# A minibinder against a TRZ1-like tRNase Z

The target was a TRZ1-like tRNase Z from Pentapetalae, possibly a single domain of the protein.

Target sequence: MSSRARLVLGYVVYSVKQKLKQEYAGLSGREIRDLRLSGVEGRQIFVVAVTNTITVPEIAFTGDTMSDFIADSDNVDVLRAKILILESTFINDTVTVEDAKEYGHTHLSEIVGYADKFQNKAILLIHFSARHKREEIEAAVSALEPPLSGRVFALTQGF

Its site combined an exposed strand edge with a largely hydrophobic sheet face. The 86-residue binder paired its first strand with that edge and laid two helices across the face.

Starting binder: RRRGRDEGEIIAALLFIIDKFFDDPDPNTPNEFRVKRFKHSSHHDPDSDESRSILEAVIESLKERQEKNGSSVTITIEVKKRPSSS

Computed backbone of the complex, before any changes:
Amino acid sequence: MSSRARLVLGYVVYSVKQKLKQEYAGLSGREIRDLRLSGVEGRQIFVVAVTNTITVPEIAFTGDTMSDFIADSDNVDVLRAKILILESTFINDTVTVEDAKEYGHTHLSEIVGYADKFQNKAILLIHFSARHKREEIEAAVSALEPPLSGRVFALTQGF
Amino acid sequence: RRRGRDEGEIIAALLFIIDKFFDDPDPNTPNEFRVKRFKHSSHHDPDSDESRSILEAVIESLKERQEKNGSSVTITIEVKKRPSSS
Repeated sequence: MSSRARLVLGYVVYSVKQKLKQEYAGLSGREIRDLRLSGVEGRQIFVVAVTNTITVPEIAFTGDTMSDFIADSDNVDVLRAKILILESTFINDTVTVEDAKEYGHTHLSEIVGYADKFQNKAILLIHFSARHKREEIEAAVSALEPPLSGRVFALTQGF
Repeated sequence: RRRGRDEGEIIAALLFIIDKFFDDPDPNTPNEFRVKRFKHSSHHDPDSDESRSILEAVIESLKERQEKNGSSVTITIEVKKRPSSS
């Protein structure tokens, strides 16, 4: 058996947006338009740049993973992306949290234990173990408490 | 473990969630997305087919949403991890 930990690659998909520069906050749309068109240098006219380019985390996914990534400060964008796709292979006491970590997977109780870390608007849980019945998965998700209730969705197709 | 047809199932779920939680795109402004990789600990193969299938499902979901509005989608994949500040 190889070591307990390996580096696995996940992804964060960011949207690229334009945000009005702080120095121009509060101007009307007409004022912004007039400002943009006010550039003159010698005999040239140029558009004044009134925005900065920013990136916003939209969708993140981890692949198969232990829960350790949740506490890693390097992964804040994963936890604040609008949508997180996250495995929850095990959902109840038929597998312990310790065994789930040994298998390299996440237990639902670990997601619950870190509930305050997830700033995502929606969490899509995937890769449930075949040992769980659809009814058990749906019941476990329906029983989630705030702050998770209402924003966790289970991919149960084929169960 | 049961996976089914993971890419198709993921796309369907993502389109449902995106419809509920994303603002409608501006049809006259191109949508640009950047994909960054991140590393985390796992016992699994770091280049699993599943991670690639999920990425493809995400990209397809974004394209399907934007095609509905006549917008183009530009996706740039960042090949380097940004270093931590020292």

All structures and binding effects described here came from computational prediction, not measurement. Mutations always refer to the binder.

## Trial 1: p.Glu32Asn/p.Arg34Gln/p.Val35Met

In the binder's strand, Glu32 and Arg34 formed backbone hydrogen bonds with target Val16 and Tyr14, while Val35 touched target Tyr11 and Val13. The combination was predicted to be severely damaging. No reliable pose emerged, although asparagine's low strand propensity or methionine's length may have disturbed pairing.

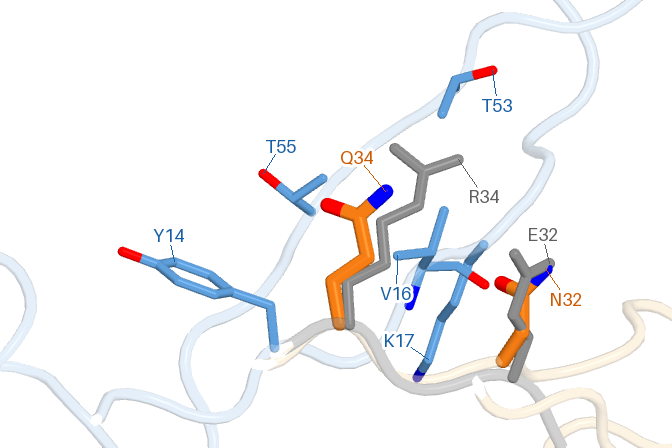
Mutations p.Glu32Asn/p.Arg34Gln near target Tyr14, Val16 and Lys17, with old side chains gray, new ones orange and target residues blue. In every panel, a dashed line is a polar contact in that particular model; only those that persist from model to model count as bonds in the text.

## Trial 2: p.Ile10Phe/p.Ile17Leu/p.Glu50Phe

In helix 1, Ile10 grazed target Leu155 and Ile17 met target Ile83, Leu124 and Phe153. In helix 2, Glu50 hydrogen-bonded to target His127 but lay near target Asp64. Predicted to be advantageous, this set became the current lead.

Phe10 now covered target Ile85, Leu124 and Leu155, Leu17 added target Ala122, and Phe50 lay against target Phe61, Asp64 and His127. Greater hydrophobic burial and relief of charge repulsion probably helped, though no mutation was isolated.

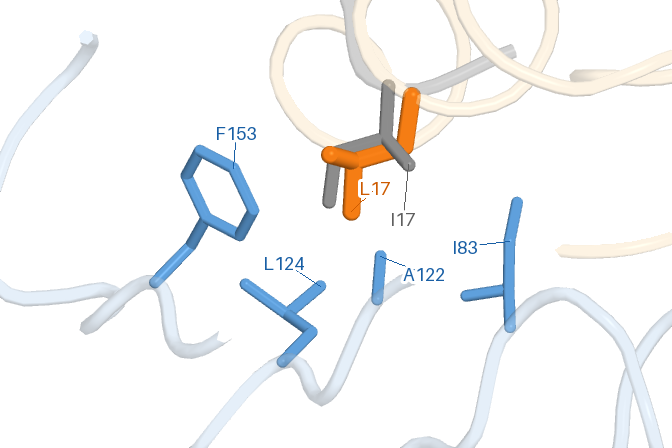
Mutation p.Ile17Leu among target Ile83, Ala122, Leu124 and Phe153.

## Trial 3: p.Ala13Arg/p.Ser42Leu

Ala13 in helix 1 touched target Leu124 and Phe159; loop residue Ser42 paired with the backbone of target Arg6. The mutations were predicted to be tolerated, without gain, and were dropped. Arg13 hydrogen-bonded to the backbone of target Ala154 and Leu42 reached target Thr65, apparently adding little.

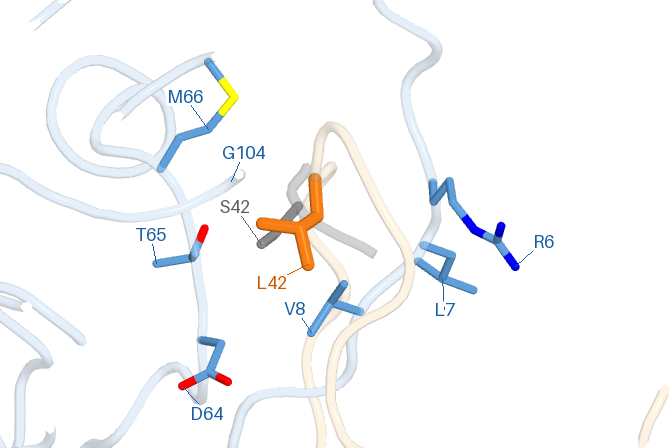
Mutation p.Ser42Leu near target Arg6, Val8 and Thr65.

## Trial 4: p.Phe16Lys/p.Phe21Tyr/p.Leu55Tyr

On the helices, Phe16 contacted target Phe153 and Phe159, Phe21 target Lys121 and Ala122, and Leu55 target Tyr11. The predicted effect was neutral, leaving the current lead unchanged. Both tyrosines kept their predecessors' partners while Lys16 disengaged, suggesting that Phe16 was dispensable.

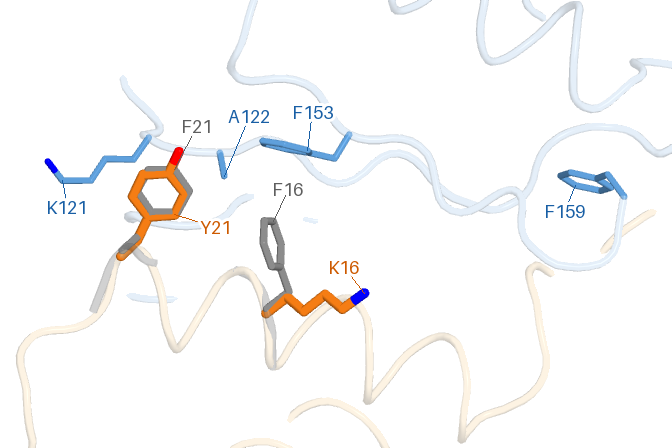
Mutations p.Phe16Lys/p.Phe21Tyr beside target Lys121, Ala122, Phe153 and Phe159.

## Trial 5: p.Lys36Arg/p.Asp47Glu

Strand residue Lys36 paired with target Val12 and rested against target Tyr14; loop residue Asp47 had no stable partner. These exchanges, predicted to be tolerated, were not retained. Arg36 preserved both contacts and Glu47 merely brushed target Asp64, consistent with largely unchanged chemistry.

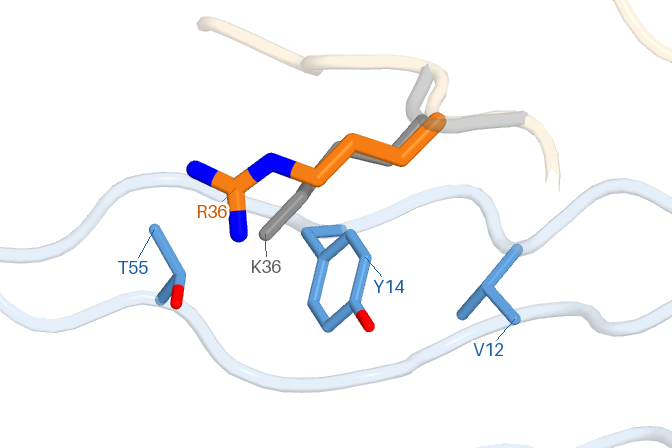
Mutation p.Lys36Arg beside target Val12, Tyr14 and Thr55.

## Trial 6: p.Phe10Trp/p.Phe16Lys/p.Phe33Leu

Phe10 covered target Ile85, Leu124 and Leu155, Phe16 target Phe153 and Phe159, and strand residue Phe33 target Val13 and Ser15. Replacing all three was predicted to be highly damaging. Trp10 traded target Ile85 and Leu124 for Ile126, Lys16 lost contact, and Leu33 scarcely reached the target. Since Lys16 had been tolerated earlier, the bulkier indole or the lost strand aromatic seemed likelier causes.

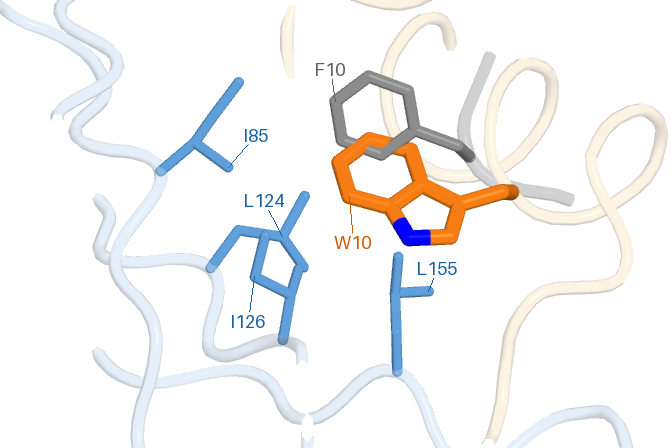
Mutation p.Phe10Trp among target Ile85, Leu124, Ile126 and Leu155.

## Trial 7: p.Lys36Ile/p.Val58Thr

Lys36 lay along target Val12 and Tyr14, and Val58 in helix 2 touched target Ile59. The pair was predicted to be advantageous and was carried into the current lead.

Ile36 kept both strand contacts, while Thr58 added a hydrogen bond to target Tyr11. The binder shifted, bringing its Asp6 and Glu7 against target Gly158 and Phe159. Beta-branched isoleucine may have steadied the strand, and threonine offered a hydroxyl within a valine-like shape; either could explain the gain.

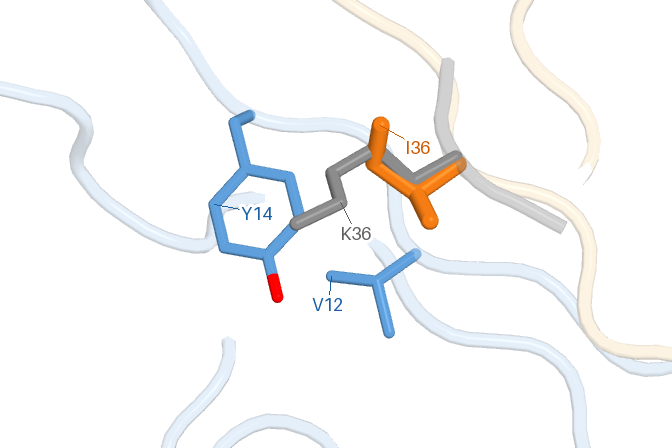
Mutation p.Lys36Ile beside target Val12 and Tyr14.

## Trial 8: p.Ala13Glu/p.Arg34Leu/p.Asp45Arg

Ala13 and loop residue Asp45 lightly touched target Leu155 and Leu7, respectively, while Arg34 paired with target Tyr14. Modelling rated the variant strongly damaging. In a shifted pose, Glu13 met target Leu155, Arg45 remained peripheral, and Leu34 touched target Ser15 without the former backbone bond. Weakened strand pairing was a plausible cause.

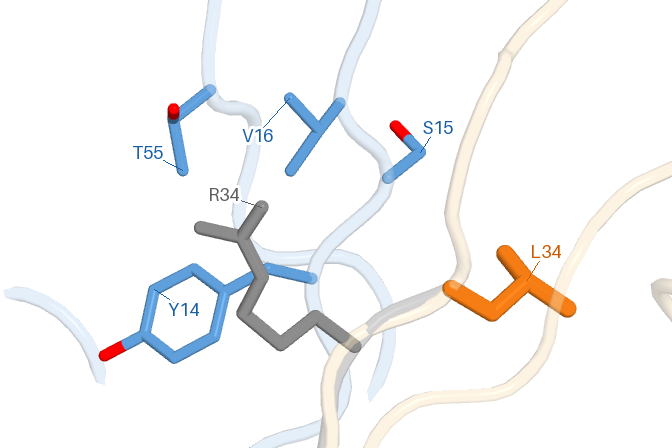
Mutation p.Arg34Leu near target Tyr14, Ser15 and Val16.

## Trial 9: p.Phe21Asp/p.Ser51Leu/p.Leu55Arg

Phe21 rested on target Lys121, Ala122 and Phe153. In helix 2, Ser51 hydrogen-bonded to the backbone of target Leu9, and Leu55 touched target Tyr11. The changes were predicted to be severely damaging, and the binder could not be placed reliably. Charges at two nonpolar contacts, together with a lost hydroxyl, may have been responsible.

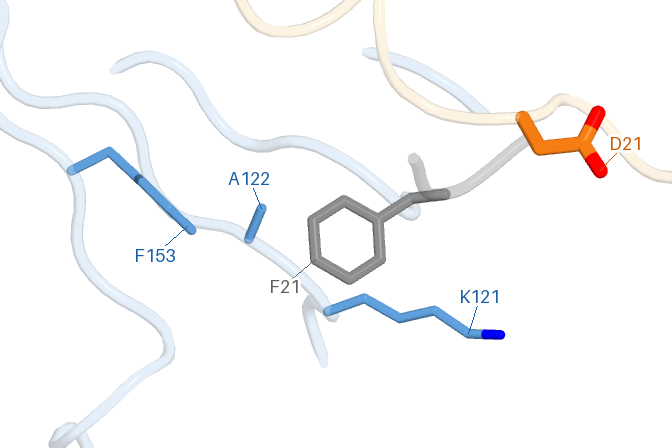
Mutation p.Phe21Asp, overlaid on the earlier design's pose, near target Lys121, Ala122 and Phe153.

## Trial 10: p.Phe10Leu/p.Lys20Arg

Phe10 by now spanned target Ile85, Leu124, Ile126, Leu155 and Phe159, whereas Lys20 on the same helix had no lasting contact. The variant was predicted to be tolerated but was not adopted. Leu10 retained only target Leu155, and Arg20 grazed target Phe153. Binder Ala13 and Leu14 picked up target Leu124, perhaps compensating for the missing ring.

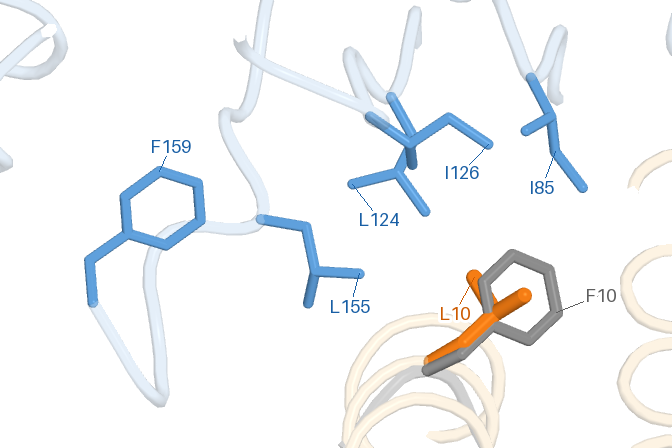
Mutation p.Phe10Leu among target Ile85, Leu124, Ile126, Leu155 and Phe159.

## Trial 11: p.Phe38Tyr/p.His40Glu

Strand residue Phe38 paired with target Gly10 and touched target Val12; loop residue His40 skimmed target Leu7. Predicted binding was essentially unchanged, so the current lead stood. Tyr38 lost the side-chain contact but kept the backbone bond, which possibly mattered more, and Glu40 settled against target Leu7.

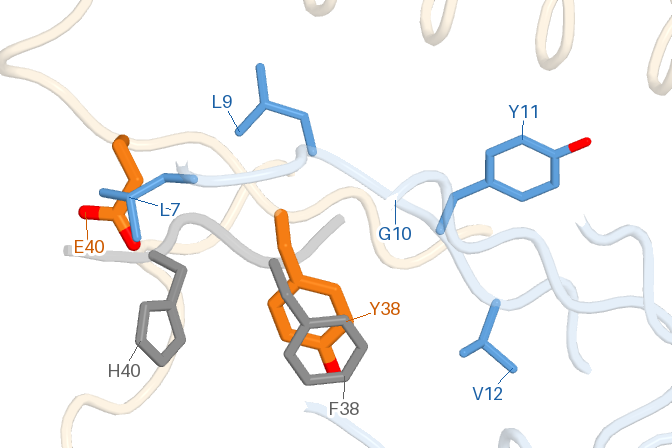
Mutations p.Phe38Tyr/p.His40Glu near target Leu7, Gly10 and Val12.

## Trial 12: p.Arg37Ser/p.His44Gln/p.Ile54Tyr

Strand residue Arg37 brushed target Leu9 through Tyr11, and loop residue His44 had no regular partner. Ile54 in helix 2 nestled among target Tyr11, Phe61, Ile126 and Phe159. The predicted effect was highly damaging. The binder moved, Tyr54 lost stable contact, and Ser37 and Gln44 made only glancing contacts. Tyrosine was probably too large for isoleucine's niche, though it was not tested alone.

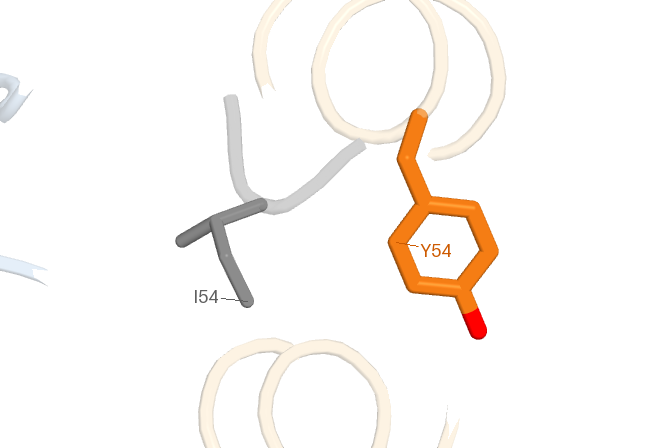
Mutation p.Ile54Tyr, with the old binder overlaid on the new pose and no target residue near enough to draw.

## Trial 13: p.Arg37Val/p.Asp45Arg

Arg37 lay loosely along target Leu9 through Tyr11, and Asp45 beside target Leu7. Their replacement was predicted to be tolerated, without displacing the current lead. Val37 met target Leu9, and Arg45 formed salt bridges with target Asp64 and Glu87. The costs of desolvation and loop ordering may have offset those bridges.

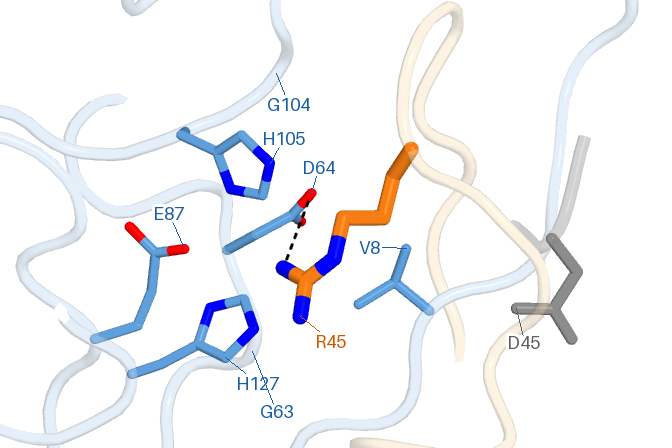
Mutation p.Asp45Arg near target Val8, Asp64 and Glu87, with the old binder overlaid on the new pose.

## Trial 14: p.Glu32Tyr/p.Thr58His

Glu32 paired with target Val16, while Thr58 hydrogen-bonded to target Tyr11 and touched target Ile59. Together the mutations were predicted to be severely damaging. With no dependable pose, crowding by histidine and disruption of the strand end both remained conjectures.

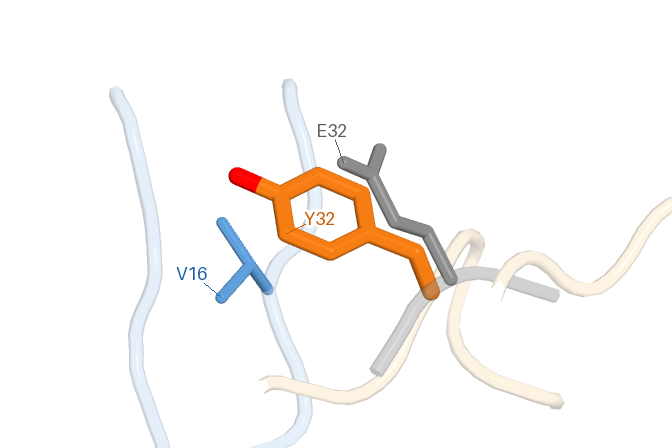
Mutation p.Glu32Tyr beside target Val16.

## Trial 15: p.Leu17Thr/p.Ala57Gly

Leu17 contacted target Ile83, Ala122, Leu124 and Phe153; Ala57 in helix 2 just reached target Phe159. The pair was predicted to be damaging. Thr17 held only target Ile83, and Gly57 had no persistent partner. Reduced hydrophobic burial or glycine's loosening of the helix could account for the loss.

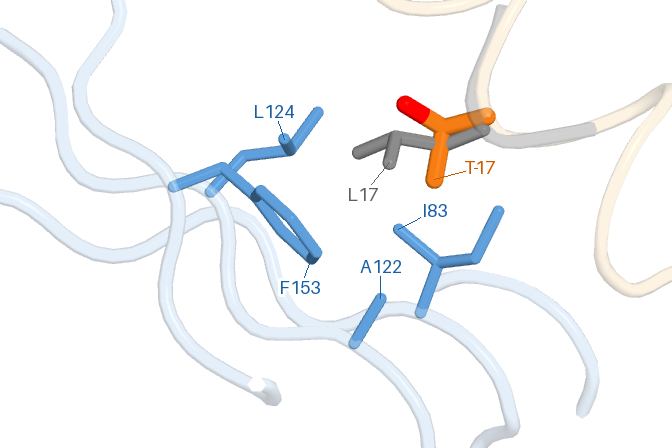
Mutation p.Leu17Thr among target Ile83, Ala122, Leu124 and Phe153.

## Trial 16: p.Phe38Tyr/p.His40Glu/p.His43Thr

Phe38 engaged target Gly10 and Val12, His40 grazed target Leu7, and loop residue His43 lacked a steady partner. Predicted to be neutral, the set was not kept. Tyr38 again preserved the backbone bond, Glu40 brushed target Arg6 and Val8, and Thr43 stayed free, suggesting that these loop positions contributed little.

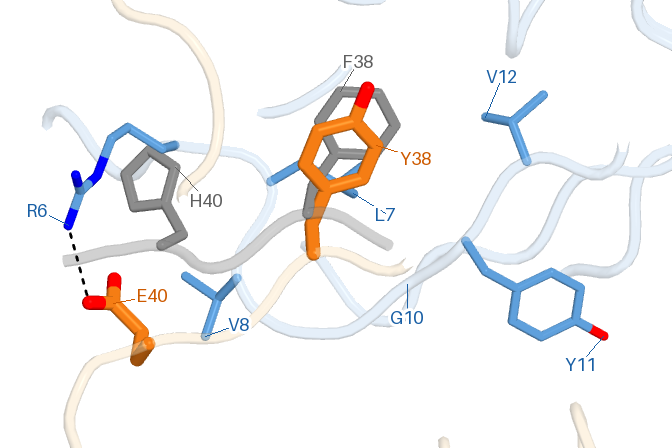
Mutations p.Phe38Tyr/p.His40Glu near target Arg6, Val8, Gly10 and Val12.

## The resulting design and the target's preferences

The best design combined trials 2 and 7 as p.Ile10Phe/p.Ile17Leu/p.Lys36Ile/p.Glu50Phe/p.Val58Thr. It was predicted to bind far better than the starting binder, with a confidently modelled interface.

Final binder: RRRGRDEGEFIAALLFLIDKFFDDPDPNTPNEFRVIRFKHSSHHDPDSDFSRSILEATIESLKERQEKNGSSVTITIEVKKRPSSS

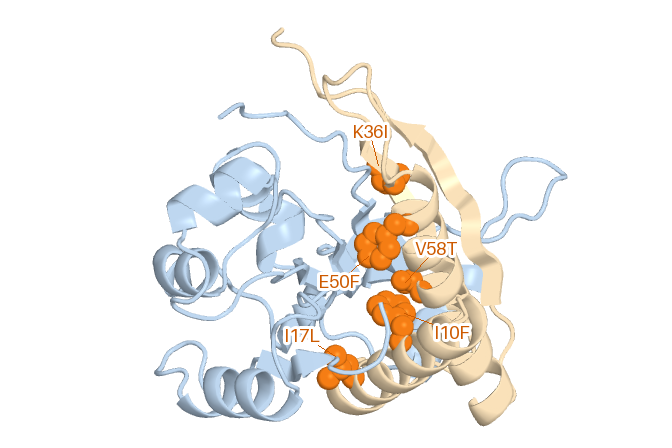
The final complex, with the target pale blue, the binder pale orange and side chains differing from the start as orange spheres.

The predictions favored a binder strand whose positions 32, 34, 36 and 38 paired with target Val16, Tyr14, Val12 and Gly10. Position 36 suited isoleucine and position 38 accepted phenylalanine or tyrosine, whereas every combination altering binder residues 32 to 35 fared much worse.

On the helices, they favored phenylalanine or leucine at 10, leucine at 17, aromatic rings at 21 and 50, isoleucine at 54, leucine or tyrosine at 55, and threonine at 58 beside target Tyr11. Extra loop contacts, even salt bridges, brought no clear predicted benefit. Although the evidence came from combined mutations, the predictions argued against charge at 21 or 55, bulky rings at 54 or 58, tryptophan at 10, and a small polar residue at 17.